User: The target is an acylphosphatase from Verrucomicrobiota: MRSRILYYGRVQGVGFRWNVAEIVKNFQLTGLVQNLPNGSVEVVLEGTDAEIKKASVAIDRKMKRYWTNREMESRNGEAHFSDFSIERRNR

The starting binder is a nanobody: QVQLVESGGGLVQAGDSLRLSCAASGRTFSIDAMGWFRQAPGKERERVASIGSRDGGTDYADSVKGRFTISRDNAKRTLYLQMNTLKPEDTAVYYCAAEDEDGELYWGQGTQVTVSS

Computed backbone of the complex, before any changes:
Amino acid sequence: MRSRILYYGRVQGVGFRWNVAEIVKNFQLTGLVQNLPNGSVEVVLEGTDAEIKKASVAIDRKMKRYWTNREMESRNGEAHFSDFSIERRNR
Amino acid sequence: QVQLVESGGGLVQAGDSLRLSCAASGRTFSIDAMGWFRQAPGKERERVASIGSRDGGTDYADSVKGRFTISRDNAKRTLYLQMNTLKPEDTAVYYCAAEDEDGELYWGQGTQVTVSS
Repeated sequence: MRSRILYYGRVQGVGFRWNVAEIVKNFQLTGLVQNLPNGSVEVVLEGTDAEIKKASVAIDRKMKRYWTNREMESRNGEAHFSDFSIERRNR
Repeated sequence: QVQLVESGGGLVQAGDSLRLSCAASGRTFSIDAMGWFRQAPGKERERVASIGSRDGGTDYADSVKGRFTISRDNAKRTLYLQMNTLKPEDTAVYYCAAEDEDGELYWGQGTQVTVSS
């Protein structure tokens, strides 16, 4: 399973991506985290549904003082990620 | 684009204090966050502490909360890590790190901290 989570709010410039990366280390997940040009943070998690749910709850709670809204979508499919990384935004 | 230089590492005894410094230069106005990471022999590099550029908010690894304090002097472009009540398990190479708004990571050369029991 792969889930894409968009976090909105005062989420950039506050170490959001580093905190997400630290949390994900505790789970059997791959994917990425990155800043988007619209000011949001994108988190992509790939793994079992149970691991994705646990990690997303942990991220939501850790970062709750920064985000005001989030959107999540999930799909099944072939694995696309071999690790978890902070991704550079293409300019 | 950003250069980071650590200093202040050394050999100390358990219970001692040590202060690490990281001088930043270059295009520092685009930095999103700064922090300290450490890597002990045979282990992965881990975040010790971080500070956000916009809000100055701090985050700490659970293993160092209450003992370590991250701070920043913007006028001197210097990041600090005050390490109190050091333990042998704090022994590692400590790295200063910065991430810019585009996700590019910058690392210092590292400074060795060794805590003997």

Where does it sit?

Model: It covers the target's Arg10 to Gly15 loop and the helix bearing Arg17, Trp18 and Asn19. The site extends to Lys62, Arg65 and Tyr66 on another helix, and to the arginine-rich tail. Numbering is sequential along each chain, not an antibody scheme. All structures and effects on binding here are a prediction model's estimates, not measurements.

User: Each variant is compared with its parent, the best design so far. What happens with binder Gly35 to Arg and Asp59 to Ile?

Model: A large predicted loss. In the parent, Gly35 in CDR1 grazes target Trp18, while Asp59 in CDR2 hydrogen-bonds to target Asn19 and forms a salt bridge with Lys62. Isoleucine can do neither, but the variant cannot be placed reliably, so its contacts are unknown.

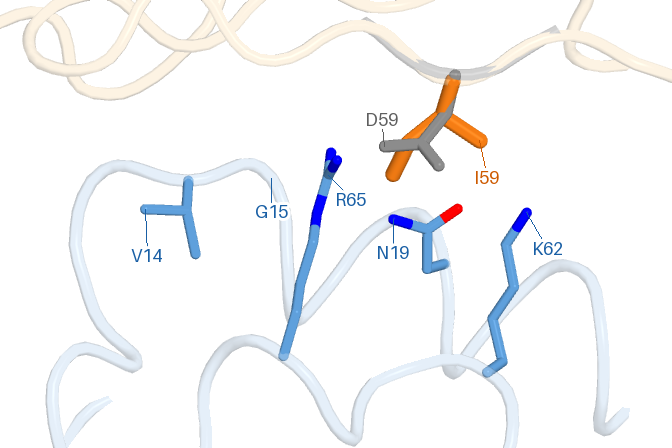
Asp59 to Ile, overlaid on the parent's pose, with the old side chain gray, the new one orange, and target residues including Asn19 and Lys62 blue. Dashes in these pictures mark polar contacts in a single prediction; a bond that most other predictions lack is treated as absent in the text.

User: And Ala33 to Val with Thr58 to Arg?

Model: This variant is predicted to bind much better and becomes the parent. Ala33 in CDR1 rests against target Trp18; valine also reaches Gly15, plausibly filling the space more snugly. Thr58 in CDR2 brushes target Arg65, whereas Arg58 has no consistent partner. The contacts point toward valine, though neither change is tested alone.

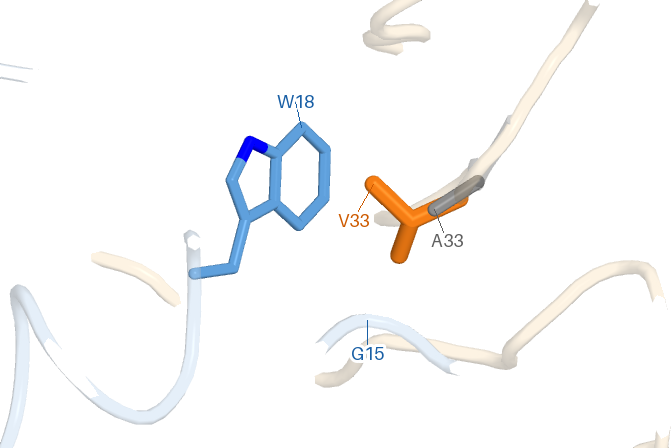
Ala33 to Val beside target Gly15 and Trp18.

User: What about Asp32 to Ser?

Model: Predicted affinity decreases. Asp32 in CDR1 forms a salt bridge with target Arg17 and hydrogen-bonds to Asn35 and the Gly13 backbone. Serine only skims Gly13, and is probably too short, as well as lacking the charge, to maintain that network.

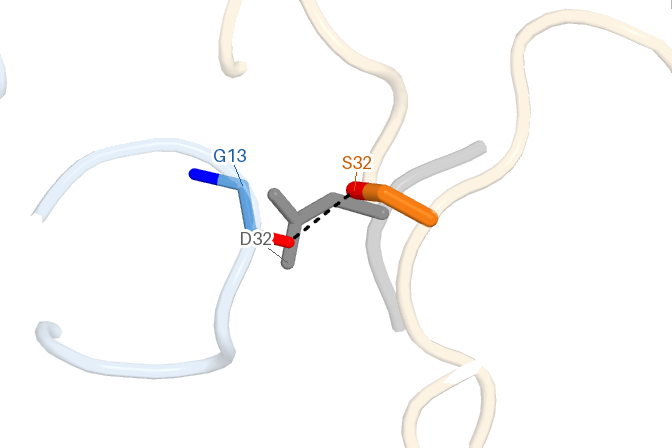
Asp32 to Ser near target Gly13, with the parent overlaid on the new pose.

User: How does Asp59 to Ser fare?

Model: It gives a large predicted loss, with no trustworthy pose. As the sole change, it suggests that Asp59's bonds to target Asn19 and Lys62 help anchor the binder, and that a small polar group is no substitute.

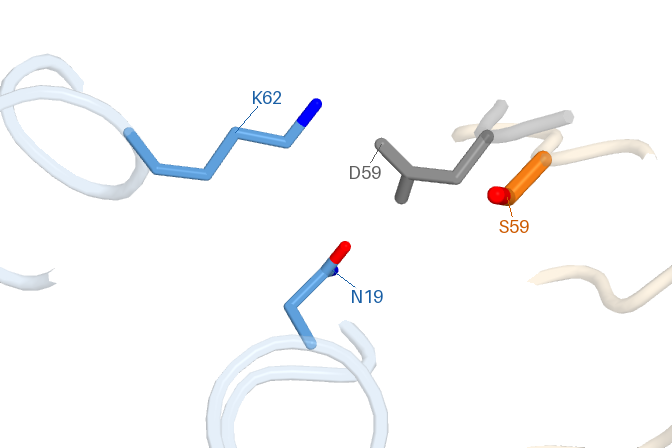
Asp59 to Ser near target Asn19 and Lys62.

User: What does Asp102 to Pro do?

Model: It brings a predicted gain and is carried forward. Asp102 in CDR3 meets target Arg89 through a salt bridge and a backbone hydrogen bond. Proline keeps the backbone bond, while binder Glu101 takes over the salt bridge and bonds to target Arg17 through its backbone. The rigid ring may hold the loop in a suitable shape.

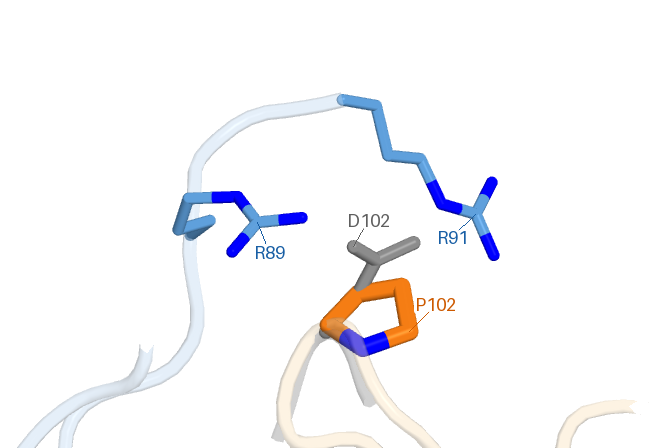
Asp102 to Pro beside target Arg89 and Arg91.

User: And Glu99 to Leu with Glu101 to Gly, both in CDR3?

Model: Predicted affinity increases, making this the parent. Leu99 gives up glutamate's salt bridge to target Arg17 and hydrogen bond to Trp18, but lies against both and Ile86. Gly101 loses the salt bridge to target Arg89 while keeping backbone bonds to Arg17 and Asn35. Binder Leu105 also comes against Trp18. Nonpolar contact may outweigh the lost charges, though the two changes cannot be separated.

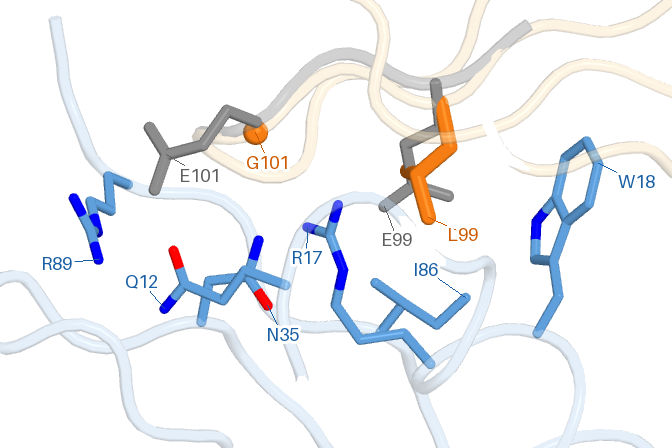
Glu99 to Leu and Glu101 to Gly amid target Arg17, Trp18, Asn35, Ile86 and Arg89.

User: What comes of Gly35 to Leu with Asp55 to Glu?

Model: The pair is predicted to bind much worse. Asp55 in CDR2 touches target Val14, hydrogen-bonds to Tyr66 and pairs with Arg65; the longer glutamate holds none of these. Leu35 reaches target Trp18, but binder Val33 loses it and Arg47 loses its bond to target Asn19, which suggests crowding.

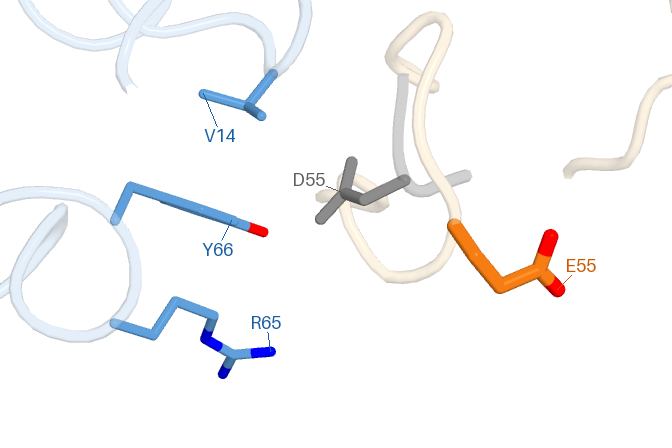
Asp55 to Glu near target Val14, Arg65 and Tyr66.

User: How about Gly52 to Tyr with Leu105 to Glu?

Model: Predicted affinity falls sharply. Gly52 in CDR2 lies lightly against target Gly13 and Val14. Tyrosine contacts Val14, Gly15, Tyr66 and Asn19, but binder Asp32, Ser53 and Asp59 each lose a hydrogen bond, as if pushed aside. In CDR3, Glu105 trades leucine's nonpolar contact with target Trp18 for a hydrogen bond.

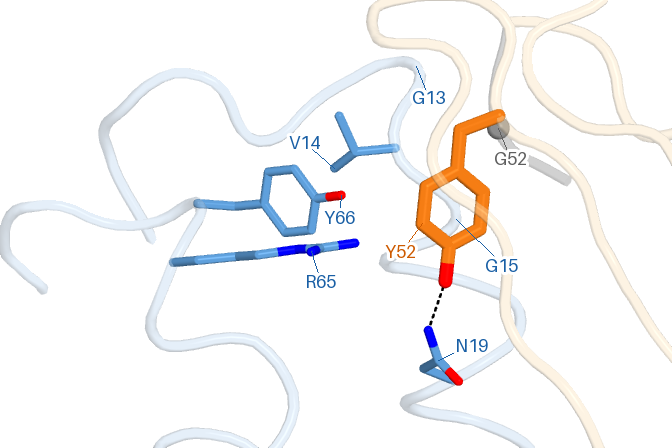
Gly52 to Tyr beside target Gly13 to Gly15, Asn19 and Tyr66.

User: And Gly52 to Tyr with Ser53 to Tyr?

Model: The result is a large predicted loss. Tyr52 again reaches target Val14, Gly15 and Asn19, while Tyr53 loses serine's backbone bond to Gly13. Binder Asp59 lets go of Asn19, and binder Arg47 approaches the like-charged target Lys62. The rings seem to shift the interface.

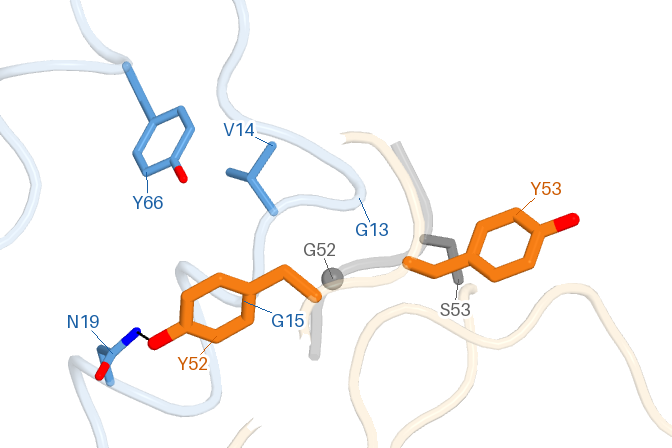
Gly52 to Tyr and Ser53 to Tyr beside target Gly13 to Gly15 and Asn19.

User: What about Asp55 to Met with Glu104 to Trp?

Model: Predicted binding is about unchanged, and the parent stays. Met55 drops aspartate's contacts with target Val14, Arg65 and Tyr66, but its backbone bonds to Arg10, and binder Gly56 picks up Tyr66. In CDR3, Trp104 leans on target Arg88, which glutamate only brushes. Gains and losses may cancel.

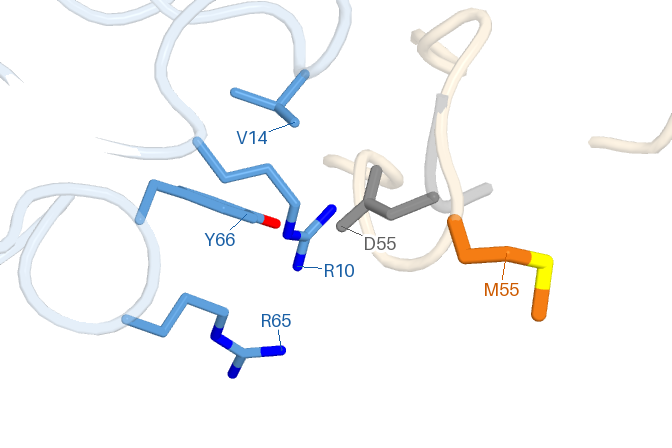
Asp55 to Met near target Arg10, Val14, Arg65 and Tyr66.

User: What does Gly52 to Tyr do alone?

Model: It is predicted to bind much worse. The ring contacts target Val14, Gly15 and Asn19, but binder Asp32 loses its bonds to the Gly13 and Gly15 backbones, and Val33 leaves Gly15. Tyrosine alone is enough for the loss, probably because it props the binder away from this loop.

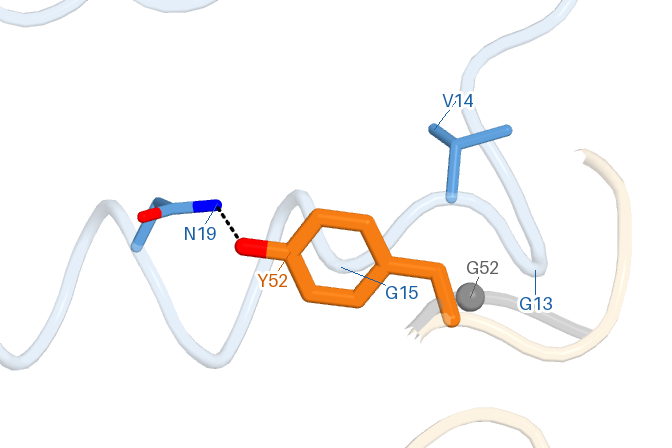
Gly52 to Tyr against target Gly13 to Gly15 and Asn19.

User: And Gly35 to Phe with Asp59 to Ser?

Model: Predicted affinity drops steeply. Phe35 meets target Trp18 as binder Val33 loses it, and Ser59 holds neither target Asn19 nor Lys62. Ser59 alone gives a large predicted loss in an earlier parent, so phenylalanine's share is unclear.

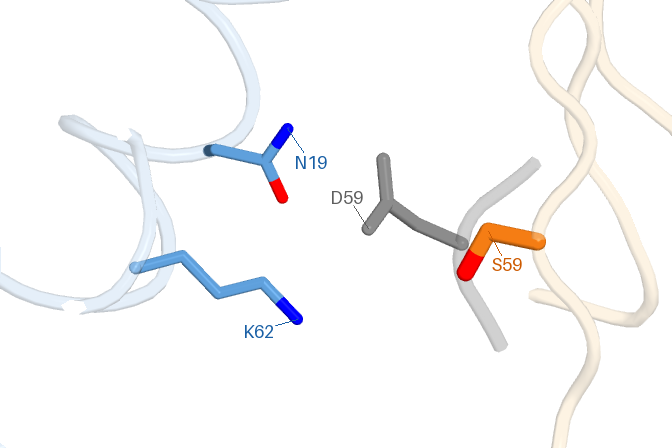
Asp59 to Ser, with target Asn19 and Lys62.

User: How does Asp32 to Trp fare?

Model: It gives a large predicted loss. Tryptophan keeps none of aspartate's bonds to target Gly13, Gly15, Arg17 and Asn35, and binder Arg54 and Asp55 lose hydrogen bonds too. Taken with the serine variant, this suggests the spot needs a compact acid.

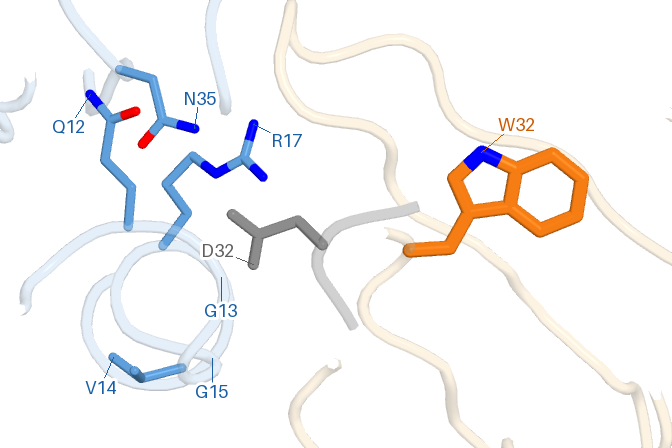
Asp32 to Trp near target Gly13, Gly15, Arg17 and Asn35.

User: What about Arg54 to Ser with Leu99 to Glu?

Model: This variant is predicted to bind much worse. Arg54 in CDR2 lies along target Arg10, Gly13 and Val14 and bonds to the Gln12 backbone; serine keeps only Gly13. Glu99 regains its bonds to target Arg17 and Trp18, while binder Leu105 leaves Trp18. Either change could be responsible.

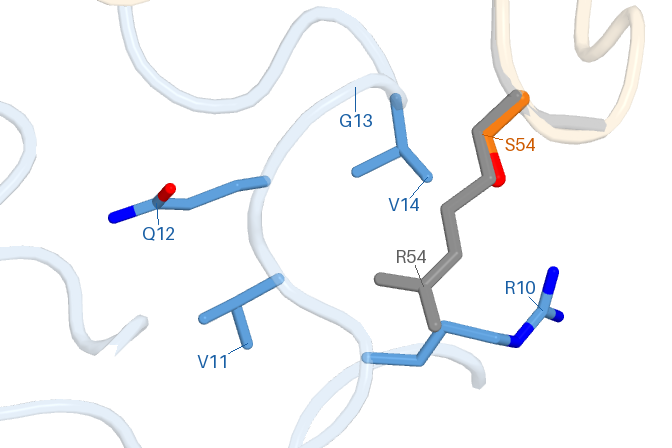
Arg54 to Ser along the target's Arg10 to Val14 loop.

User: And Arg54 to Leu with Gly103 to Trp?

Model: There is a large predicted loss. Leu54 also keeps only target Gly13, so arginine's reach may be worth its like-charge encounter with Arg10. In CDR3, Trp103 presses against target Glu87 and Arg88, which glycine merely grazes, but binder Pro102 loses its backbone bond to target Arg89. Neither change is isolated.

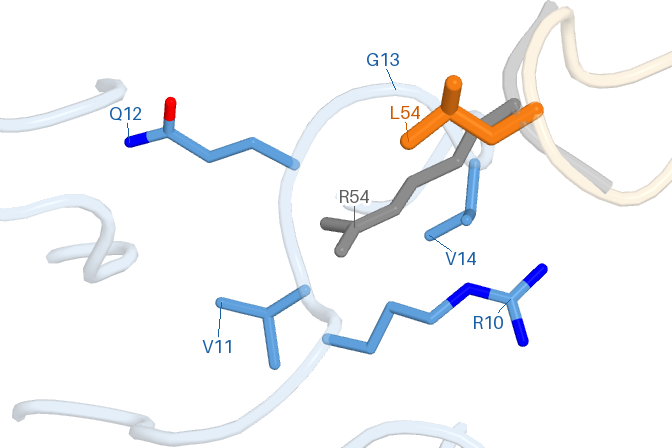
Arg54 to Leu along the target's Arg10 to Val14 loop.

User: What happens with Ser50 to Gly?

Model: Predicted affinity decreases greatly. Ser50 in CDR2 sits against target Trp18. Glycine loses that contact, and binder Leu105 loses its own. Even this small side chain appears to support the pocket around the ring, though added backbone flexibility could also matter.

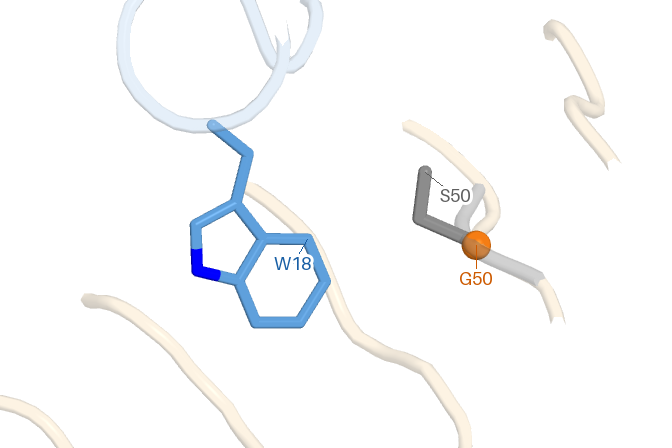
Ser50 to Gly beside target Trp18.

User: And Gly35 to Ala with Asp55 to Gln?

Model: The pair is predicted to bind much worse. Ala35 touches target Trp18, Gln55 loses Val14, Arg65 and Tyr66, and binder Asp32 loses its bond to target Gly15. The methionine variant sheds those Asp55 contacts without a net predicted loss, so suspicion falls on alanine, although that variant has possible compensations.

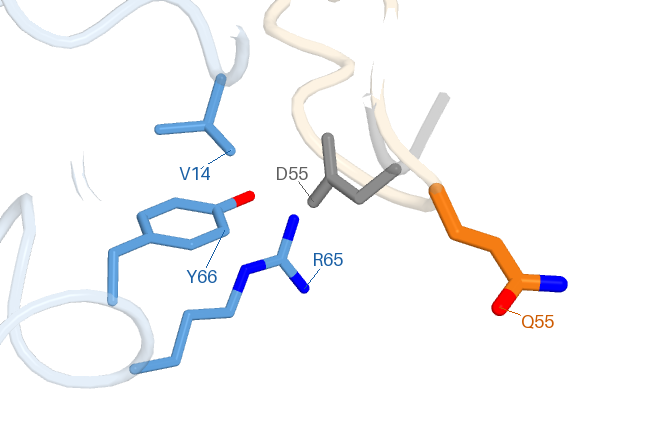
Asp55 to Gln near target Val14, Arg65 and Tyr66.

User: Which design is best overall?

Model: The one carrying Ala33 to Val, Thr58 to Arg, Glu99 to Leu, Glu101 to Gly and Asp102 to Pro. It is predicted to bind much better than the start, with a confidently modelled interface.

Its sequence is: QVQLVESGGGLVQAGDSLRLSCAASGRTFSIDVMGWFRQAPGKERERVASIGSRDGGRDYADSVKGRFTISRDNAKRTLYLQMNTLKPEDTAVYYCAALDGPGELYWGQGTQVTVSS

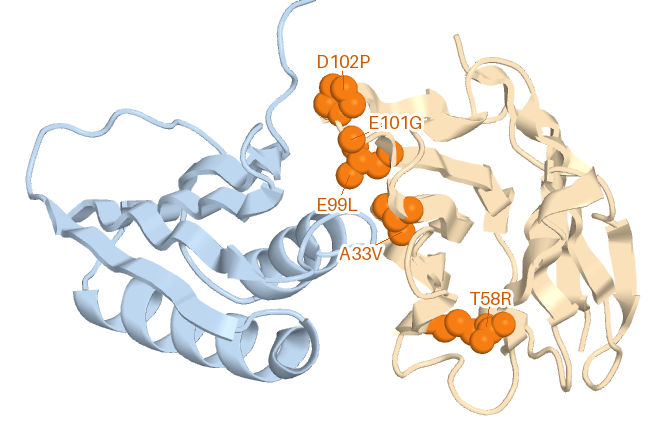
The final complex, with the target pale blue, the binder pale orange and the changed side chains as orange spheres.

User: What does this target want from a binder?

Model: The predictions favor a snug, largely nonpolar pocket for target Trp18, lined by binder Val33, Phe37, Ser50, Ala97, Leu99 and Leu105. Around it they favor aspartate at binder position 32, for target Arg17, Asn35 and the glycine loop, and at 59, for target Asn19 and Lys62. In CDR3 they favor backbone bonds to the target, with proline at 102 opposite target Arg89.

On weaker evidence from paired changes, they favor keeping binder Arg54 along the target loop and glycine at 35. Binder Asp55 suits target Arg65 and Tyr66 but may be replaceable.

They disfavor bulk at binder position 52, removing the side chain at 50, and giving up the acid at 32 or 59. A new contact is a poor trade when it displaces the hydrogen bonds around it.